# Minibinder mutations against a DUF5667 domain-containing protein from Ignavibacteriota

Target sequence: MKFINSLIAIVFLSLSLTYAQNSVSPDNTLIKYYSAFLSLNLTHALDEARIIYHLSKEPSFRKDLMENEINKINQRIKDANADIANIIINTTDSKKNEIDKSLKSIDEHLAQVILDINAIHLKLKNDESISKLISDIYAQIDKAENKDHLELKRILNLKSSEDPLLVIPE

Starting binder: LPKRANVSKESFEEFRDFLLELMEEVIKEIKKANGGKFDKEDEYEARDIVGKIGKKALKKLVEKALKKQEEDEDDD

Here is the predicted structure of the unmutated complex.
Amino acid sequence: MKFINSLIAIVFLSLSLTYAQNSVSPDNTLIKYYSAFLSLNLTHALDEARIIYHLSKEPSFRKDLMENEINKINQRIKDANADIANIIINTTDSKKNEIDKSLKSIDEHLAQVILDINAIHLKLKNDESISKLISDIYAQIDKAENKDHLELKRILNLKSSEDPLLVIPE
Amino acid sequence: LPKRANVSKESFEEFRDFLLELMEEVIKEIKKANGGKFDKEDEYEARDIVGKIGKKALKKLVEKALKKQEEDEDDD
């Protein structure tokens, strides 16, 4: 952990000094990166939802652990919404019309995740069962990533194999 | 209203190279910490670290491109 933070600082400083060119590039490249970040956030949120489901099934209930994991999912959803906003900014008006249904569906699913998170906080305070809400969180994120974002990628002609975030160098 | 950033081809190439080098270094450090092992959970962690750093770096790249665009528009 500590050595990774030092690595971040050094590499980030180096990158900030290399931008000097004035040429114009195709606008689709930024969308590729923001879509990759969106997938990263949503796939990790799925894993985090799986963790809280298992925690909710333990005989000994740990509220502090549950709150910490729910906060991780909440942060992933915030980051995902920012990625979606950047996709919208960088999509042409004609392409926006083509992806509008997928974008609205993603937004609707992620909004429901936030409602479920808020309901979980209340149920934990009242010592009520949360496992159904956790299952819905997983289902909503799964639909957002594996249905709606997949369709959005198809419409925008985005290939995951061209994204270095998803490819481990040999 | 936020503007579209006109990022140069060369800057994207440098950014891509940065991400690839960062991934290699993160994998190297994880292997070093795990006695040479690199399993599926390590792959997950590496992608998350590179993604977080890469997102911040891309934000910086976009901000510089937008600032340059404003300067060019004012000079015309």

Every structure and binding outcome here is computed, not measured.

## Mutant 1: F12->L

I'd call F12->L a predicted winner for binding the target. In the binder's first helix, F12 rests against target T29 and L30. Leucine keeps T29 and reaches target N28 and Y33 as the binder repositions. The smaller, still hydrophobic side chain may fit this patch better. This mutant becomes the template.

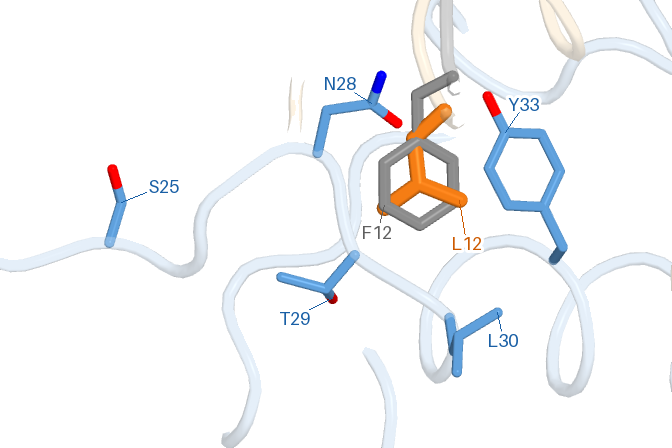
F12->L beside target N28, T29, L30 and Y33, with the old side chain gray, the new one orange and target residues blue. Throughout, dashed lines are the polar contacts of just the one model drawn; a bond that most other predictions lack is treated as absent in the text.

## Mutant 2: F15->D and R16->L

With F15->D and R16->L, predicted binding is greatly diminished. In the template's first helix, F15 lies against target Y33, which R16 only grazes. The mutant cannot be placed reliably on the target. Trading an aromatic contact for a charge is a plausible cause, but the mutations are not tested separately. The template stays.

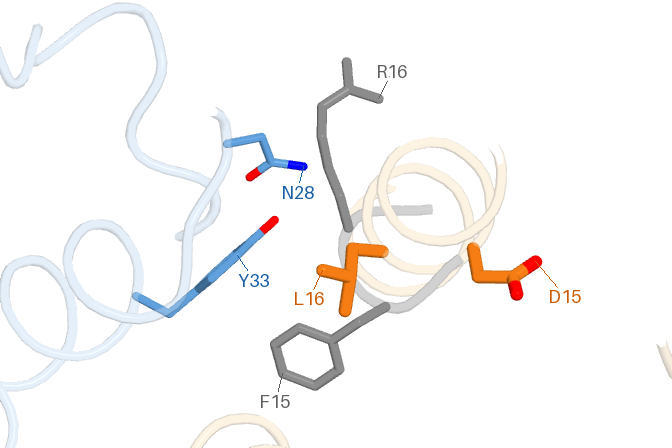
F15->D and R16->L overlaid on the earlier pose, near target N28 and Y33.

## Mutant 3: L12->I

Note on L12->I: predicted binding goes down. Binder L12 nestles against target N28, T29 and Y33, whereas isoleucine only skims T29, L30 and Y33. The binder moves, and its L19 loses target P164. Isoleucine branches closer to the backbone, so shape probably matters here beyond hydrophobicity. The template keeps leucine.

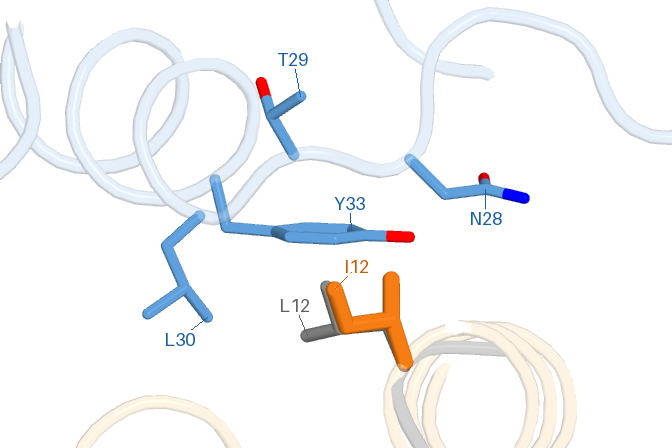
L12->I near target N28, T29, L30 and Y33, with the old binder overlaid on the new pose.

## Mutant 4: R4->M

According to the prediction, the R4->M variant binds about as well as the template. R4, in the binder's opening loop, hydrogen-bonds to the backbone of target I89 and T91 and leans on N90. Methionine keeps only N90. Those bonds may be dispensable, or offset by new ones, such as binder Y44 to target R76. R4 stays.

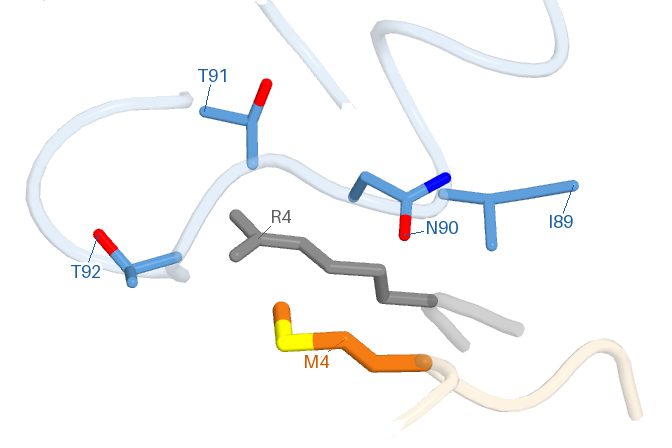
R4->M beside target I89, N90, T91 and T92.

## Mutant 5: P2->L

I'd call P2->L neutral for predicted binding. Proline and leucine at this binder loop position both contact target I89, which suggests that either nonpolar side chain serves. The binder settles a little differently, and the mutation is not carried forward.

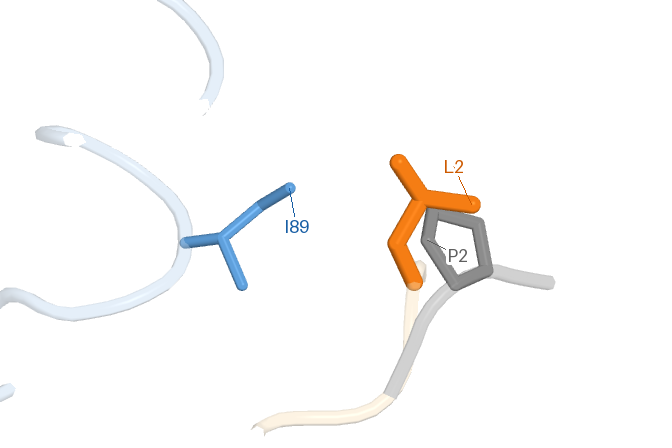
P2->L beside target I89, with the old binder overlaid on the new pose.

## Mutant 6: K3->M

With K3->M, modelled binding is preserved. This binder loop residue only brushes target I89, as either lysine or methionine. Despite a change in pose, removing the charge seems to matter little so far out on the rim. The template is unchanged.

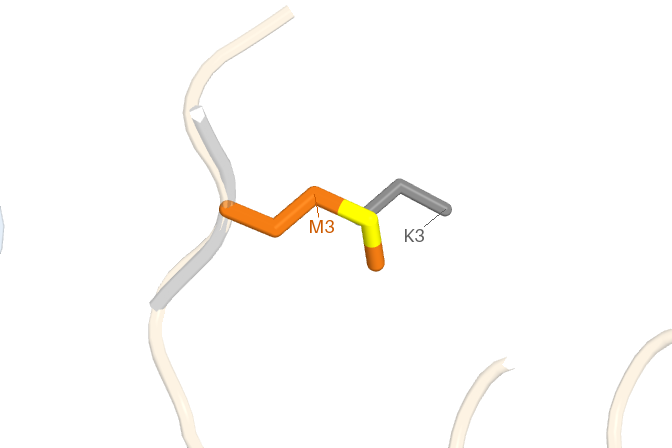
K3->M with the old binder overlaid on the new pose and no target residue close enough to draw.

## Mutant 7: M23->R and R47->Q

Note on M23->R with R47->Q: predicted binding goes up. Both face the loop at the target's C-terminus. In the binder's first helix, M23 makes nonpolar contact with target L165, I168 and P169. Arginine keeps P169 and hydrogen-bonds to the backbone of target P164 and V167.

In the binder's second helix, R47 bonds to the target L165 backbone. Glutamine instead bonds to target H44 and the L166 backbone, while nestling against both residues and I168. The pose adjusts too. Richer hydrogen bonding may explain the gain, though this mutant alone cannot credit either mutation. Both enter the template.

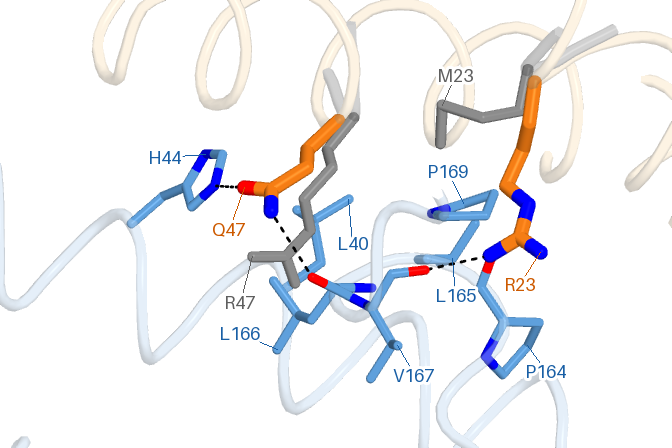
M23->R and R47->Q near target H44, P164, L165, L166, V167 and P169, with the old binder overlaid on the new pose.

## Mutant 8: A5->L

The A5->L variant is predicted to bind the target worse than the template. A5, in the binder's opening loop, is in faint contact with target L30, and leucine only grazes target S25, L30 and N90. The binder shifts, and its R4 loses the bonds to target I89 and T91. Added bulk may displace the loop without gaining useful packing. Alanine stays.

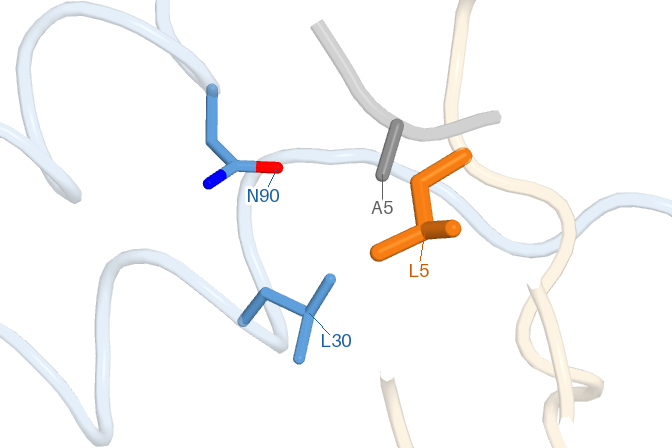
A5->L near target L30 and N90.

## Mutant 9: D17->E and L19->Q

I'd call D17->E with L19->Q a heavy loser for predicted binding. In the binder's first helix, D17 hardly reaches target Q21, and glutamate finds no lasting partner. Binder L19 sits against target Y33, P164 and L165, while glutamine only skims Y33, F37 and L165 in an altered pose. A polar amide in this hydrophobic patch is the likelier cause, though it is not isolated. Neither mutation is kept.

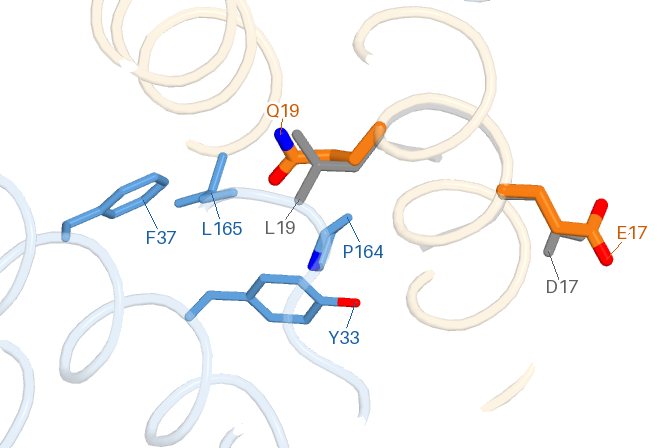
D17->E and L19->Q with target Y33, F37, P164 and L165, and the old binder overlaid on the new pose.

## Mutant 10: L19->N and E29->D

With L19->N and E29->D, computed binding is sharply diminished. In the template's first helix, L19 contacts target Y33, P164 and L165, and E29 lies against target L7. The mutant yields no trustworthy arrangement, so its contacts cannot be read. An amide again replaces binder L19, which hints that the site needs a hydrophobic side chain. The template stands.

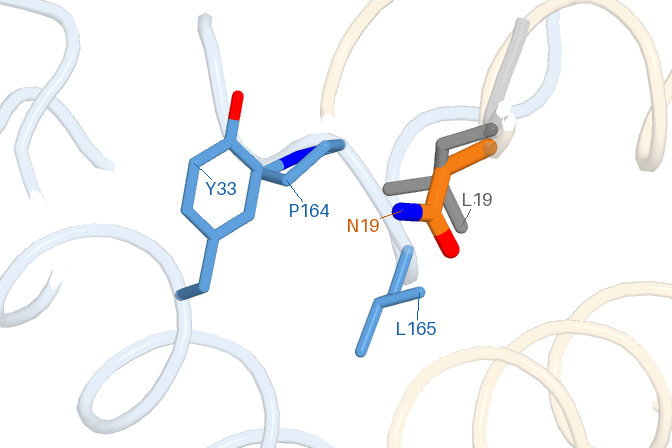
L19->N overlaid on the earlier pose, near target Y33, P164 and L165.

## Mutant 11: E13->D

Note on E13->D: predicted binding stays put. E13, in the binder's first helix, touches target V24 and hydrogen-bonds to target N28 and the S25 backbone. The shorter aspartate keeps only the N28 bond, so the other contacts appear to add little. The template retains E13.

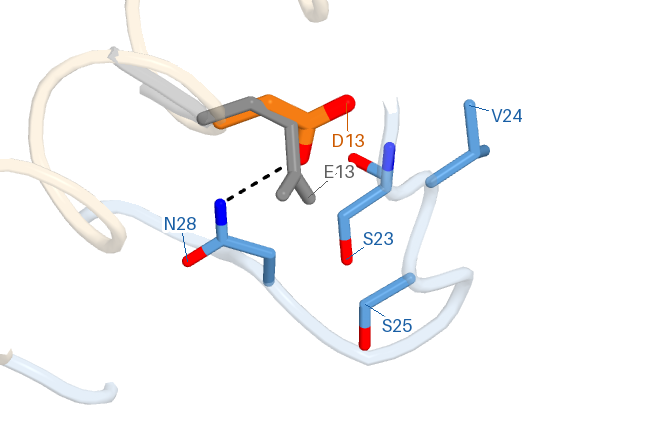
E13->D beside target S23, V24, S25 and N28.

## Mutant 12: R23->M

According to the prediction, the R23->M variant binds much like the template. This reversion gives up arginine's bonds to the backbone of target P164 and V167 and restores packing against target L165, I168 and P169. Either way of holding the loop seems adequate. Because binder Q47 is still present, R47->Q probably supplied most of the gain in mutant 7. R23 stays.

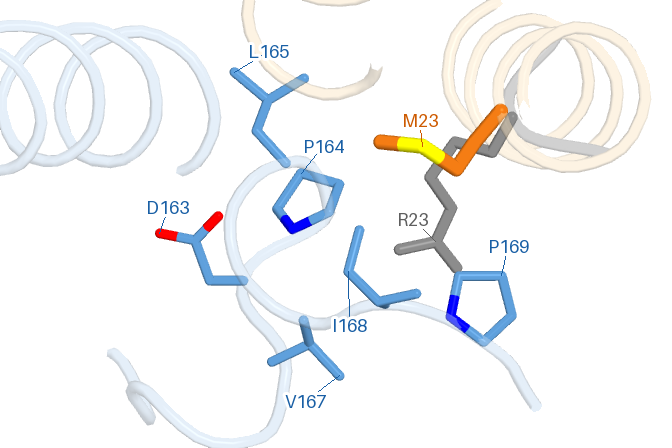
R23->M beside target P164, L165, V167, I168 and P169.

## Mutant 13: E29->D

I'd call E29->D on its own neutral for predicted binding. Shortening this side chain in the binder's first helix removes its contact with target L7, and binder F18 also loses target L15, at no evident cost. That points to L19->N as the main problem in mutant 10. The template keeps E29.

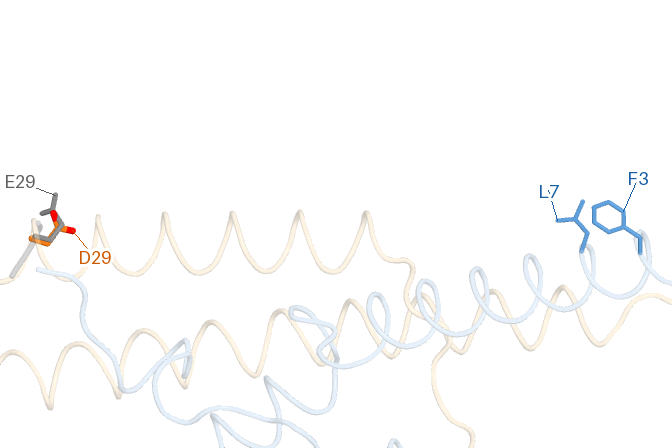
E29->D near target F3 and L7.

## Mutant 14: K55->M

With K55->M, predicted binding is severely diminished. K55, in the binder's second helix, lies along target F37 and forms a salt bridge with target D83. Methionine keeps the F37 contact but has no charge to pair with D83. The binder repositions, and new contacts with target V167 do not compensate. The salt bridge likely anchors this helix, and lysine stays.

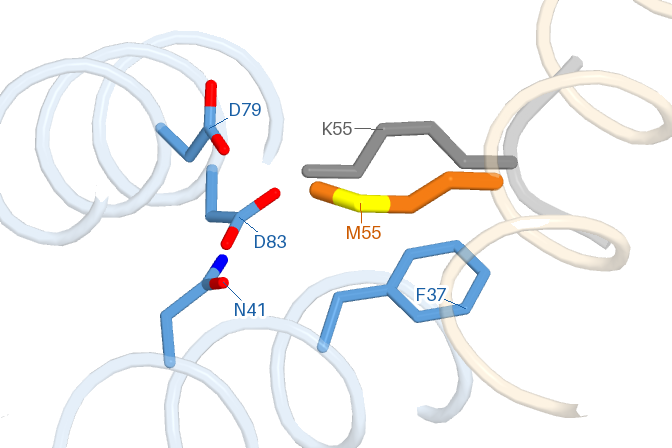
K55->M beside target F37, N41, D79 and D83.

## Mutant 15: Q47->M

Note on Q47->M: modelled binding goes down. Binder Q47 links target H44 to the L166 backbone through hydrogen bonds. Methionine cannot replace those bonds and instead meets target L40 and V167 as the binder moves. This site appears to reward a neutral polar group over nonpolar packing alone. The template keeps Q47.

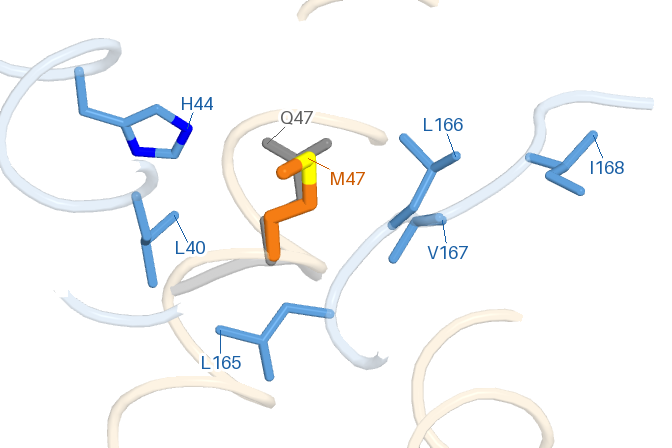
Q47->M among target L40, H44, L165, L166, V167 and I168.

## The final design and what the target wants

The best design is mutant 7, carrying F12->L, M23->R and R47->Q. It is predicted to bind far better than the starting binder, with a confidently modelled interface.

Final binder: LPKRANVSKESLEEFRDFLLELREEVIKEIKKANGGKFDKEDEYEAQDIVGKIGKKALKKLVEKALKKQEEDEDDD

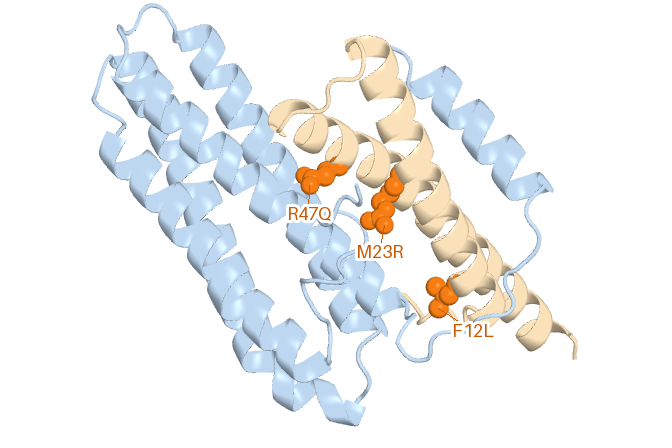
The whole final complex, with the target pale blue, the binder pale orange and side chains that differ from the start as orange spheres.

The predictions favor a hydrophobic first-helix face around target Y33. At binder position 12, leucine does better than phenylalanine or isoleucine. Binder L19 bridges target Y33 to P164 and L165, and binder F15 also covers Y33, though the evidence for both comes from paired mutations.

On the binder's second helix, they favor specific polar partners: lysine at 55 for target D83 and F37, and glutamine at 47 for target H44 and the L166 backbone. Binder position 23 accepts arginine or methionine, and the substitutions tried at 2, 3, 4, 13 and 29 make little difference.

The predictions argue against polar or charged replacements at binder positions 15 and 19, added bulk at 5, and methionine in place of the polar side chains at 47 and 55.